Scientist: A tryptophan sits on a strand at the edge of this mostly helical site. The target is a bacterial DUF433 domain-containing protein, and the binder is a nanobody, numbered straight along its chain.

The target sequence is MSALVTVHIHLDNAGVAWIDDSNIKVIEVVLDKLAHGWNPEEIHAQHPQLSLAQIHAALSYYYDHQLDIDRAIEQELREVERMKPAVTQSALRKRLRATGQLP

The starting nanobody is QVQLVESGGGLVQAGGSLRLSCAASGSNGYIFYAGWYRQAPGKQRELVAAILLSYDIEYADSVKGRFTLSRDNAKNTVYLQMNSLKPEDTAVYYCNVVAGGNYWGQGTQVTVSS

Predicted complex (target, then binder):
């Protein structure tokens, strides 16, 4: 018998990952990291209701699912760029290229 | 599929305020882009305000300083606070959202009387 322990992270019925009962989704923490380059303490300053343990749990979840999460983010960004090719594409690519997530 | 529920429009006197809401019903994810557009009779639809992710906010020059765009990620909802309204702000306002696809609301009428 094995038990899975997912500290601080749970999935809702649609498969969306949430941080405890905080009303904050894991992807919000991931985007703070990817778009701003924030470390856990800087993320904590933006979400003071989250503990550092909760923030680290969200980042741990991200790294365990990184390929799928990165692919989903890329798909959403491509949809935005398709709609707003001139202005949105330039600003968005610059910010996320600085984090190393886009070429 | 995602449906956008717009509310908050109506009739207001010049100088007044309204707050528009757009809730992405059926969305389970994150709103990567949200924008408010408006179309007055006989004119082309124009961008009023947009937000990319949680930080990259853009406003049309005609509304800067008067309108404020914000979002509530847990509710998958975006808001447009419209202050110091002018008769030239009269239009149908449309919400546009990218959240697992590109979606448009049905529009809400804003009428500013002089």
């Amino acid at each position: 018998m094995s038990a899975l322990v997912t500290v601080h992270i749970h999935l809702d019925n649609a498969g969306v990952a949430w941080i405890d009962d905080s009303n904050i989704k894991v992807i919000e923490v991931v985007l703070d990291k990817l778009a701003h380059g924030w470390n856990p303490e800087e993320i904590h300053a933006q979400h003071p209701q989250l503990s550092l343990a909760q923030i680290h749990a969200a980042l741990s979840y991200y790294y365990d699912h990184q390929l799928d999460i990165d692919r989903a983010i890329e798909q959403e960004l491509r949809e935005v760029e398709r709609m707003k090719p001139a202005v949105t594409q330039s600003a968005l690519r610059k910010r996320l290229r600085a984090t190393g997530q886009l070429p | 599929q995602v449906q956008l529920v717009e509310s908050g429009g109506g009739l207001v006197q010049a100088g007044g305020s309204l707050r528009l809401s757009c809730a992405a019903s059926g969305s389970n994810g994150y709103i990567f882009y949200a924008g408010w557009y408006r179309q007055a009779p006989g004119k082309q639809r124009e961008l009023v305000a947009a937000i990319l992710l949680s930080y990259d906010i853009e406003y049309a020059d005609s509304v800067k300083g008067r309108f404020t765009l914000s979002r509530d990620n847990a509710k998958n909802t975006v808001y447009l606070q419209m202050n110091s309204l002018k008769p030239e702000d009269t239009a149908v306002y449309y919400c546009n959202v990218v959240a697992g696809g590109n979606y448009w609301g049905q529009g809400t009428q804003v009428t500013v009387s002089s």

How does it meet the surface near that tryptophan, Trp18?

Colleague: Its framework lies beside Trp18 and hydrogen-bonds to the target's Lys25 and Glu28, while its CDR loops cover hydrophobic helix residues such as Ile27, Leu31 and Val80. All the structures, and every verdict on binding drawn from them, are computed rather than measured. Each trial is compared with the reference, the best design up to that point.

Scientist: The first trial is p.Gly29Gln/p.Asn96Gln. In CDR1, Gly29 makes a backbone hydrogen bond to the target's Lys25, and in CDR3, Asn96 grazes its Met83. What happens?

Colleague: Computed binding goes up, and the pair becomes the reference. Gln29 only brushes the target's Val16 and Lys25, while Gln96 settles against Met83. The binder's Asn28 leaves Ala14 to lie against Trp18 and hydrogen-bond to Asp12. That rearrangement may help, but this trial cannot divide the credit between the edits.

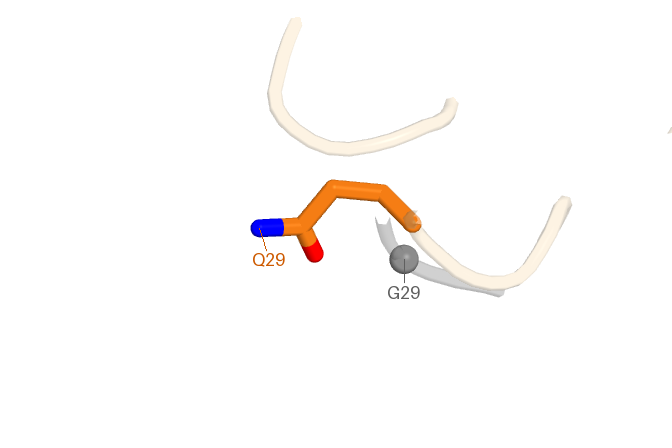
The p.Gly29Gln edit, with the old side chain gray and the new one orange; target residues, blue in these close-ups, are too distant to appear here. Throughout, dashed lines are the polar contacts of just the one model drawn; the text goes by what most predictions agree on, which may be fewer bonds.

Scientist: What about p.Tyr33Glu/p.Tyr55Val? Tyr33 in CDR1 rests on the target's Val80 and Lys84. Tyr55 in CDR2 touches its Asp32, Ala35 and His36, hydrogen-bonding to Asp32.

Colleague: That is a predicted loss. Glu33 keeps both neighbors and forms a salt bridge with Lys84, but Val55 retains only His36. The new charge pair apparently cannot make up for removing two rings, though either edit could be responsible.

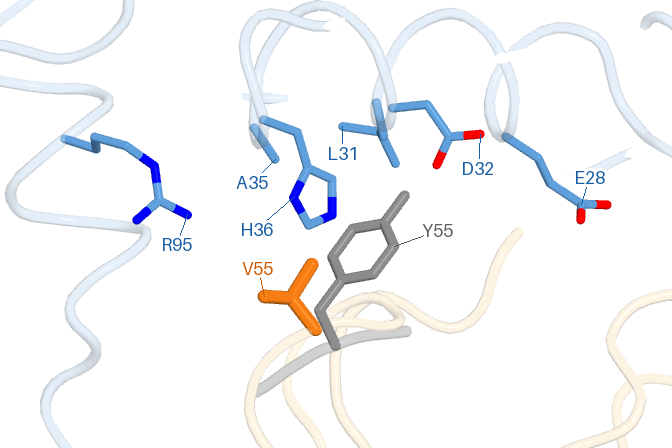
The p.Tyr55Val edit, with target residues including Asp32, Ala35 and His36.

Scientist: And p.Tyr33His/p.Asn102Tyr? Tyr33 has those same contacts, and Asn102 in CDR3 lies against the target's Glu79 and Met83.

Colleague: The calculation strongly disfavors it. The variant has no reliable placement on the target, so there are no contacts to interpret or to pin on either edit.

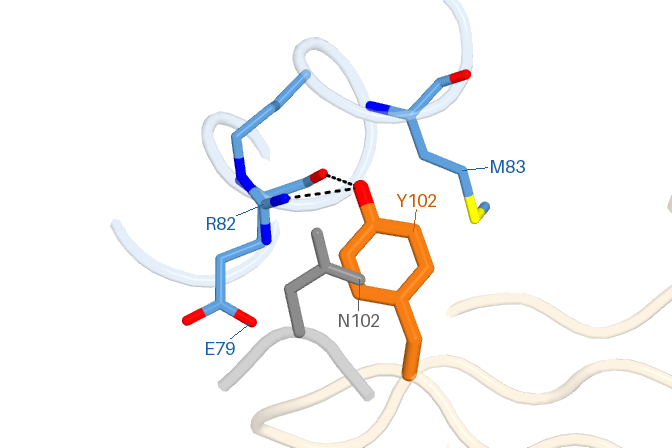
The p.Asn102Tyr edit, with the target's Glu79, Arg82 and Met83.

Scientist: Gly100 in CDR3 hydrogen-bonds through its backbone to the target's Glu76. How does p.Gly100Glu fare?

Colleague: Computed binding goes down sharply, although the backbone bond survives. The edit brings a negative charge to a helix already carrying Glu76 and Glu79, so repulsion is a plausible cause.

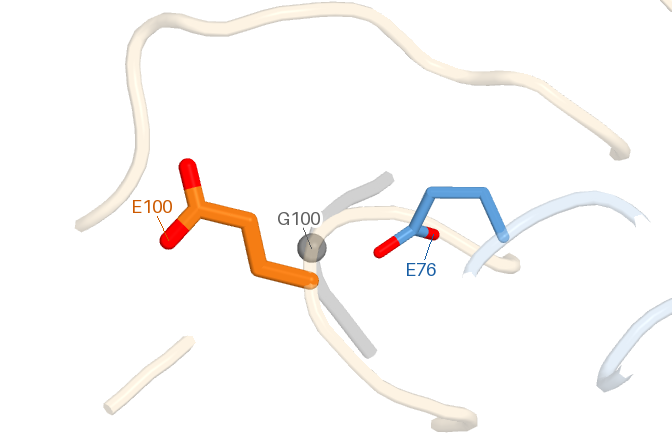
The p.Gly100Glu edit, with the target's Glu76.

Scientist: Ser54 in CDR2 has no consistent partner on the target. What does p.Ser54Lys do?

Colleague: Predicted binding is essentially unchanged, so Ser54 stays. Lys54 does form a salt bridge with the target's Asp32, but such a pair may barely repay the cost of shedding water and restraining a flexible side chain.

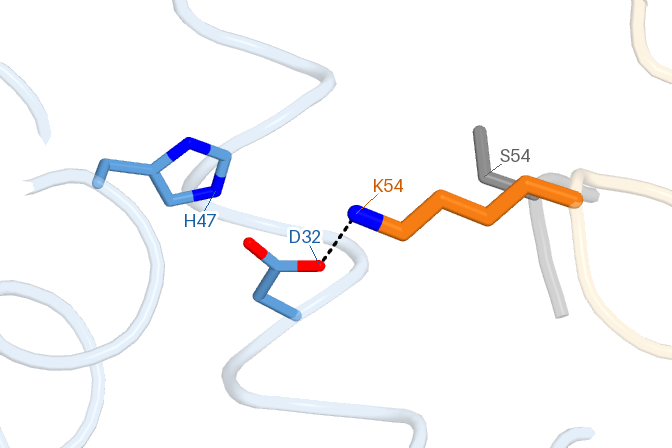
The p.Ser54Lys edit, with the target's Asp32 and His47.

Scientist: Also in CDR2, Leu52 leans on the target's Val80. What comes of p.Leu52Met?

Colleague: The calculation rates the two about equally, and the reference stands. Met52 keeps Val80 and reaches the target's Val87 and Gln89 as well. Its greater flexibility may offset the extra contact.

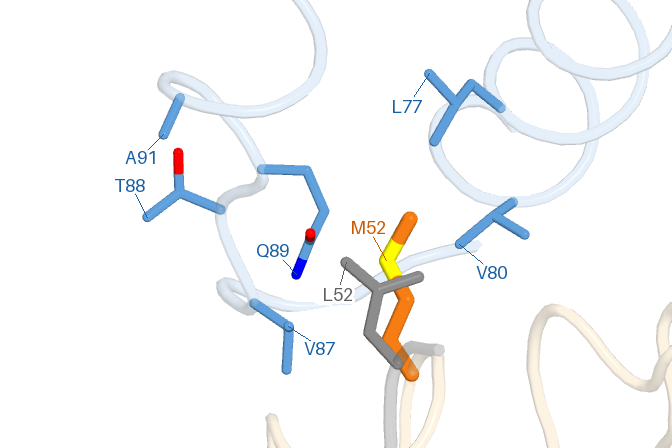
The p.Leu52Met edit, with target residues including Val80, Val87 and Gln89.

Scientist: Tyr30 in CDR1 lies across the target's Ile27, Glu28 and Leu31. What about p.Tyr30Ser?

Colleague: It brings a large predicted loss. Ser30 merely skims Lys25, Ile27 and Glu28. The binder's Phe32 also loses Ile27, and its Asn73 loses the hydrogen bond to Glu28. The ring probably both covers this helix and steadies the contacts around it.

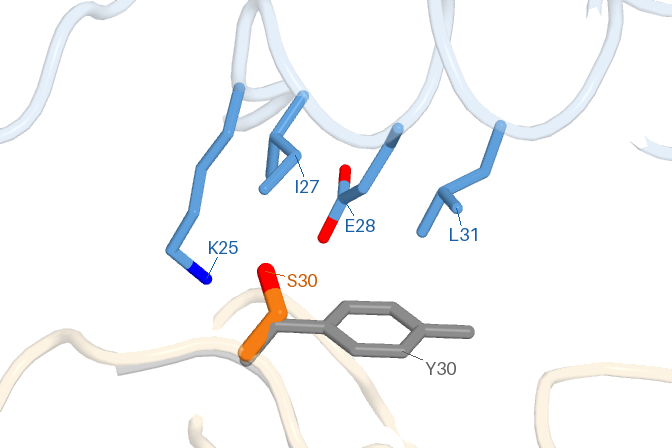
The p.Tyr30Ser edit, with the target's Lys25, Ile27, Glu28 and Leu31.

Scientist: And p.Tyr30Met, replacing the same ring over the same three residues?

Colleague: This is predicted to diminish binding greatly. Met30 still touches Ile27, Glu28 and Leu31, so the contacts alone don't explain it. Taken with serine, it suggests that tyrosine's broad, rigid shape matters more than simply reaching those neighbors.

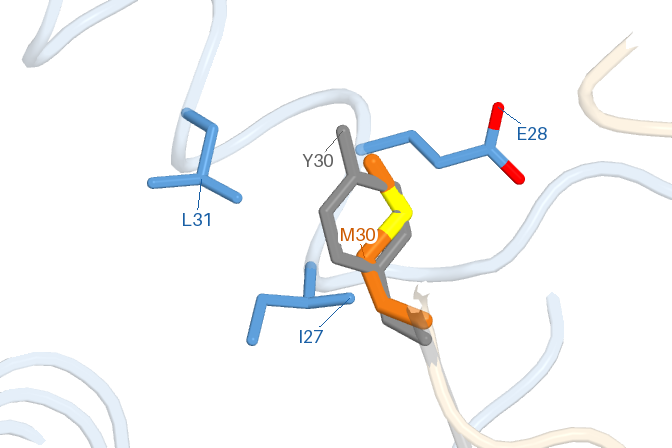
The p.Tyr30Met edit, with the target's Ile27, Glu28 and Leu31.

Scientist: What does p.Gly100Thr do, where glycine's backbone bonds to the target's Glu76?

Colleague: Computed binding drops steeply, and no dependable complex emerges. Threonine is neutral, so the repulsion proposed for glutamate cannot apply. Its branch right beside the backbone may hinder the shape this loop needs.

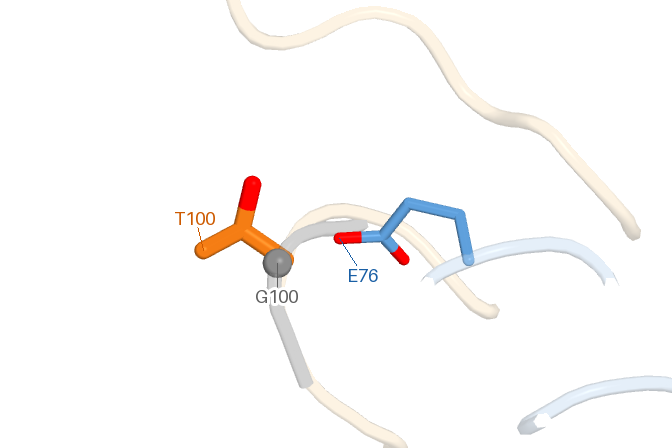
The p.Gly100Thr edit, with the target's Glu76.

Scientist: Take p.Tyr30Ile/p.Tyr33Asp. Tyr30 covers the target's Ile27, Glu28 and Leu31, and Tyr33 its Val80 and Lys84.

Colleague: The pair is heavily disfavored by the calculation, which cannot place the nanobody with confidence. Stripping CDR1 of two rings probably removes too much hydrophobic contact, but their shares can't be separated.

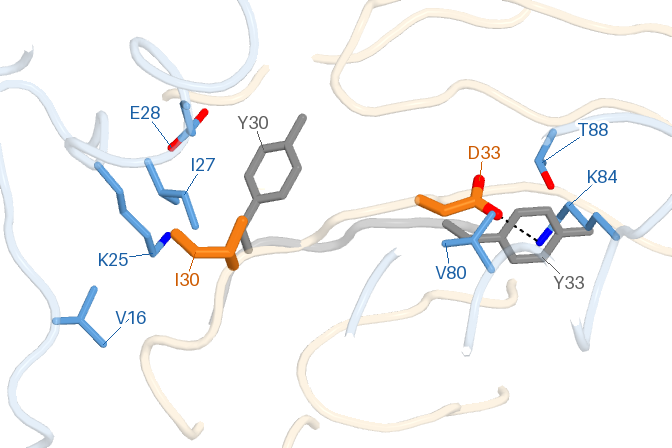
The p.Tyr30Ile/p.Tyr33Asp edits, with target residues including Ile27, Glu28, Val80 and Lys84.

Scientist: How does p.Leu52Phe compare, given leucine's contact with the target's Val80?

Colleague: It is predicted to boost binding and joins the reference. Phe52 spans the target's Leu77, Val80 and Val87, and the binder's Glu58 gains a salt bridge with Lys84. A rigid ring seems to fill this hydrophobic patch better than leucine or methionine, neither of which reaches Leu77.

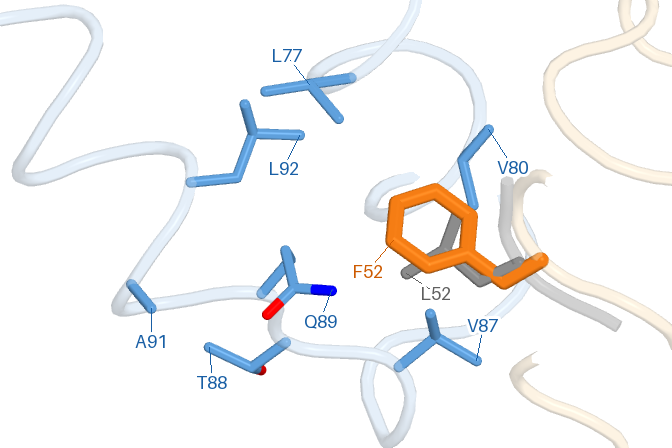
The p.Leu52Phe edit, with target residues including Leu77, Val80 and Val87.

Scientist: Then p.Leu53Gln/p.Gly101Trp? Leu53 in CDR2 lightly touches the target's Leu31, Ala35 and Leu92, and Gly101 in CDR3 just grazes its Glu76.

Colleague: The predicted loss is large, and the binder's position becomes uncertain. Glutamine puts a polar group among hydrophobic neighbors, while tryptophan adds bulk where there was no side chain. Either could be the trouble.

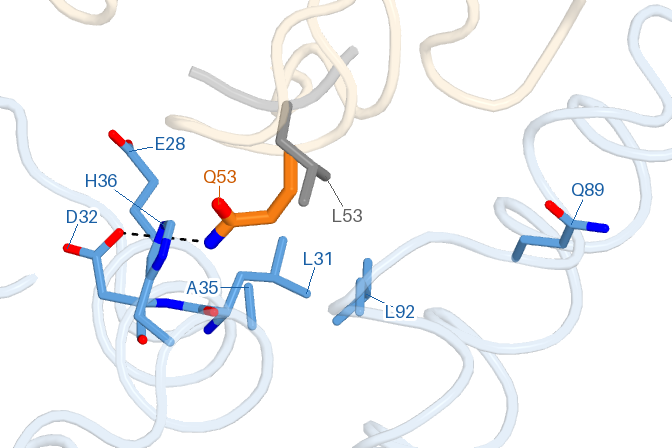
The p.Leu53Gln edit, with target residues including Leu31, Ala35 and Leu92.

Scientist: In the present reference, Tyr55 rests against the target's His36. What happens with p.Tyr55Gly?

Colleague: Computed binding goes down a long way. Gly55 makes no lasting contact, the binder's Phe52 loses Leu77, and its Glu58 loses the salt bridge to Lys84. The tyrosine may help hold all of CDR2 in place, whereas glycine could let the loop slacken.

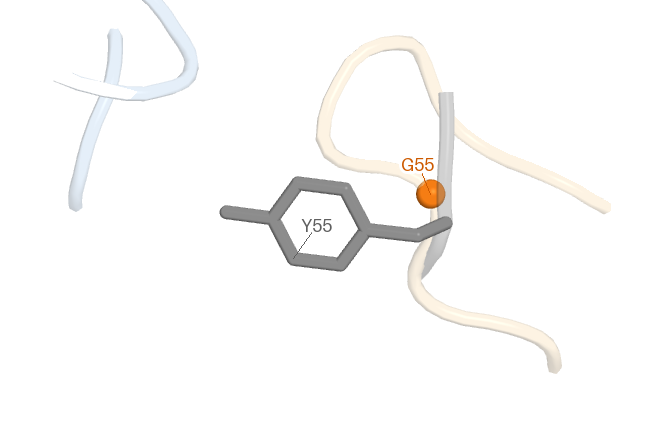
The p.Tyr55Gly edit, with the old binder laid onto the new pose and no target residue near enough to draw.

Scientist: What about p.Tyr33His/p.Asn102Leu? Tyr33 now contacts the target's Val80, Met83 and Lys84, and Asn102 lies against its Glu79 with a hydrogen bond.

Colleague: The calculation disfavors this strongly and finds no trustworthy arrangement. Leucine's side chain cannot hydrogen-bond, and histidine is smaller and more polar than tyrosine. His33 appears in both pairs with position 102, which makes it a suspect, though neither pair isolates it.

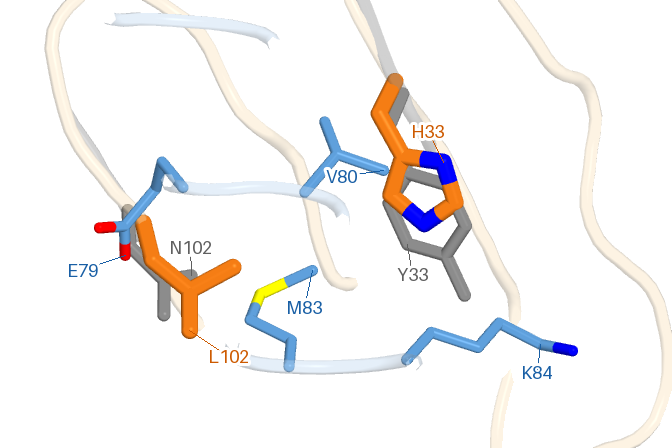
The p.Tyr33His/p.Asn102Leu variant laid onto the earlier design's pose, with the target's Glu79, Val80, Met83 and Lys84.

Scientist: And p.Gly100Ile, at the backbone link to the target's Glu76?

Colleague: A severe predicted loss follows, with no well-defined complex. Isoleucine, like threonine, branches at its first side-chain carbon, which supports the idea that this loop tolerates such branching poorly.

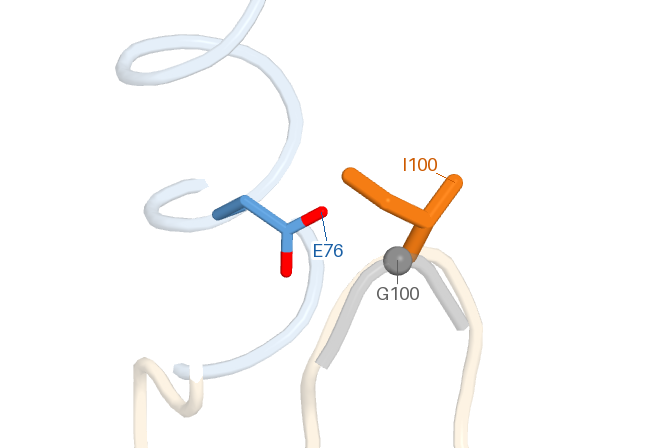
The p.Gly100Ile variant laid onto the earlier design's pose, with the target's Glu76.

Scientist: What does p.Tyr33Ile do alone, where the ring meets the target's Val80, Met83 and Lys84?

Colleague: It is predicted to diminish binding drastically, leaving the pose unresolved. This isolates position 33 and suggests that hydrophobicity is not enough there. Tyrosine's long, flat side chain may be needed to lie along the helix, consistent with the pairs containing glutamate, aspartate or histidine.

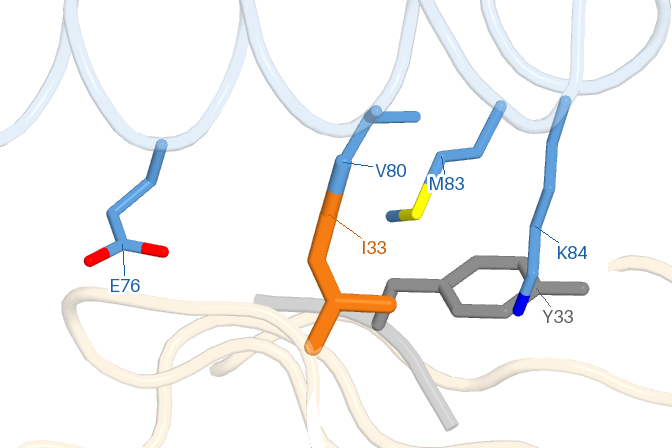
The p.Tyr33Ile edit, with the target's Glu76, Val80, Met83 and Lys84.

Scientist: Val98 in CDR3 sits against the target's Glu79, Val80 and Met83. How about p.Val98Tyr?

Colleague: Computed binding goes down. Tyr98 keeps all three and adds Glu76, but other binder residues give up contacts: Phe32 with Leu31, Tyr33 with Met83, and Phe52 with Val87. The larger side chain probably nudges the surfaces out of their fit.

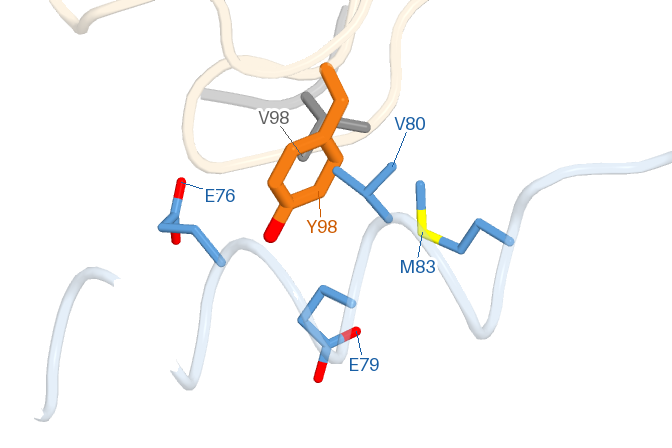
The p.Val98Tyr edit, with the target's Glu76, Glu79, Val80 and Met83.

Scientist: What about p.Gly100Lys, again where the backbone bonds to the target's Glu76?

Colleague: The prediction hardly moves, and glycine is retained. Lys100 preserves the backbone bond without adding a salt bridge. So the position can accept a side chain. Lysine presumably suits it because it is neither branched, like threonine and isoleucine, nor repelled by the acidic helix, like glutamate.

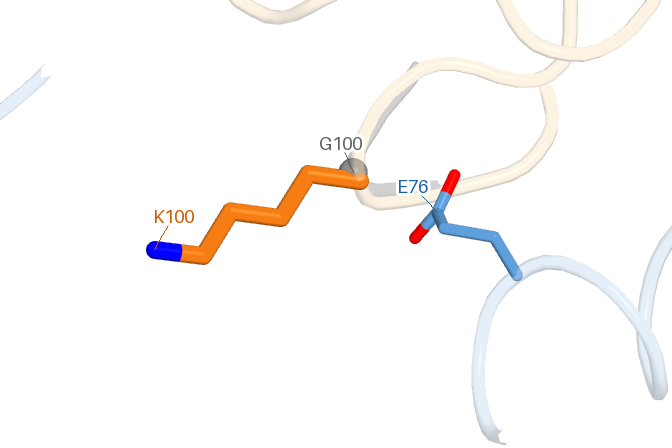
The p.Gly100Lys edit, with the target's Glu76.

Scientist: Gln96 lies against the target's Met83. What happens with p.Gln96Asn, which restores the starting residue?

Colleague: That gives a predicted gain, and it becomes the reference. Asn96 only brushes Met83, while the framework's Trp104 now rests against it. The shorter side chain may make room for that ring. This also hints that Gln29 drove the first trial's gain, although Phe52 has arrived in between.

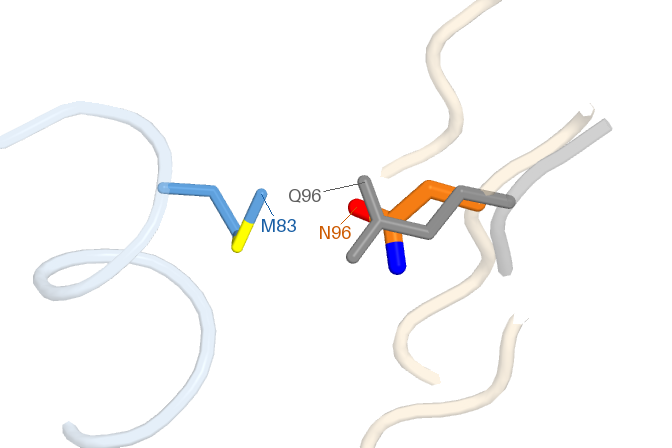
The p.Gln96Asn edit, with the target's Met83.

Scientist: Which design comes out best overall?

Colleague: That one, carrying p.Gly29Gln/p.Leu52Phe relative to the start. Its predicted binding is far better than the starting nanobody's, and its interface is modelled with confidence.

Its sequence is QVQLVESGGGLVQAGGSLRLSCAASGSNQYIFYAGWYRQAPGKQRELVAAIFLSYDIEYADSVKGRFTLSRDNAKNTVYLQMNSLKPEDTAVYYCNVVAGGNYWGQGTQVTVSS

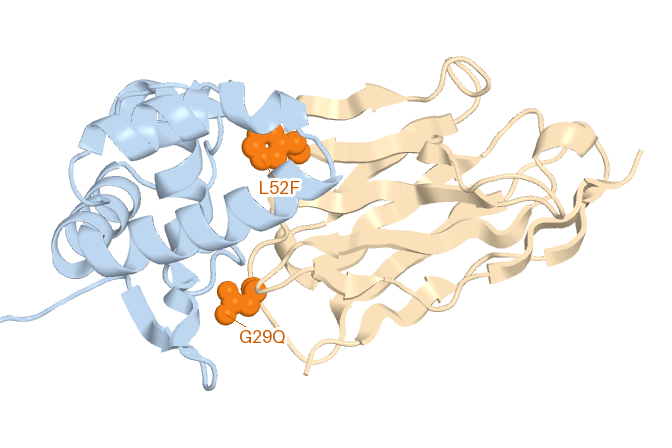
The whole final complex, with the target pale blue, the binder pale orange and the side chains that differ from the start as orange spheres.

Scientist: So what does this target want from a binder?

Colleague: The predictions favor aromatic side chains over its helices. The binder's Tyr30 and Phe32 cover the target's Ile27 and Leu31, Tyr33 and Phe52 gather around Val80, and Tyr55 meets His36. Compact Val98 is preferred to tyrosine, and Asn96 to glutamine, with Trp104 against Met83.

Polar links complete the modelled interface, though most are untested. The binder's Asn28, beside Gln29, bonds to the target's Asp12 and lies against Trp18. Framework Asn73 and Asn76 hold Lys25, Asn73 also holds Glu28, and Glu58 pairs with Lys84. Position 100 offers its backbone to Glu76, and glycine or lysine serves there.

The predictions argue against giving up the tyrosines at 30, 33 and 55, putting a bulky ring at 98, or placing an acidic or beta-branched residue at 100. They favor added contact that preserves the neighboring fit, as with phenylalanine at 52, while an extra salt bridge alone may bring nothing.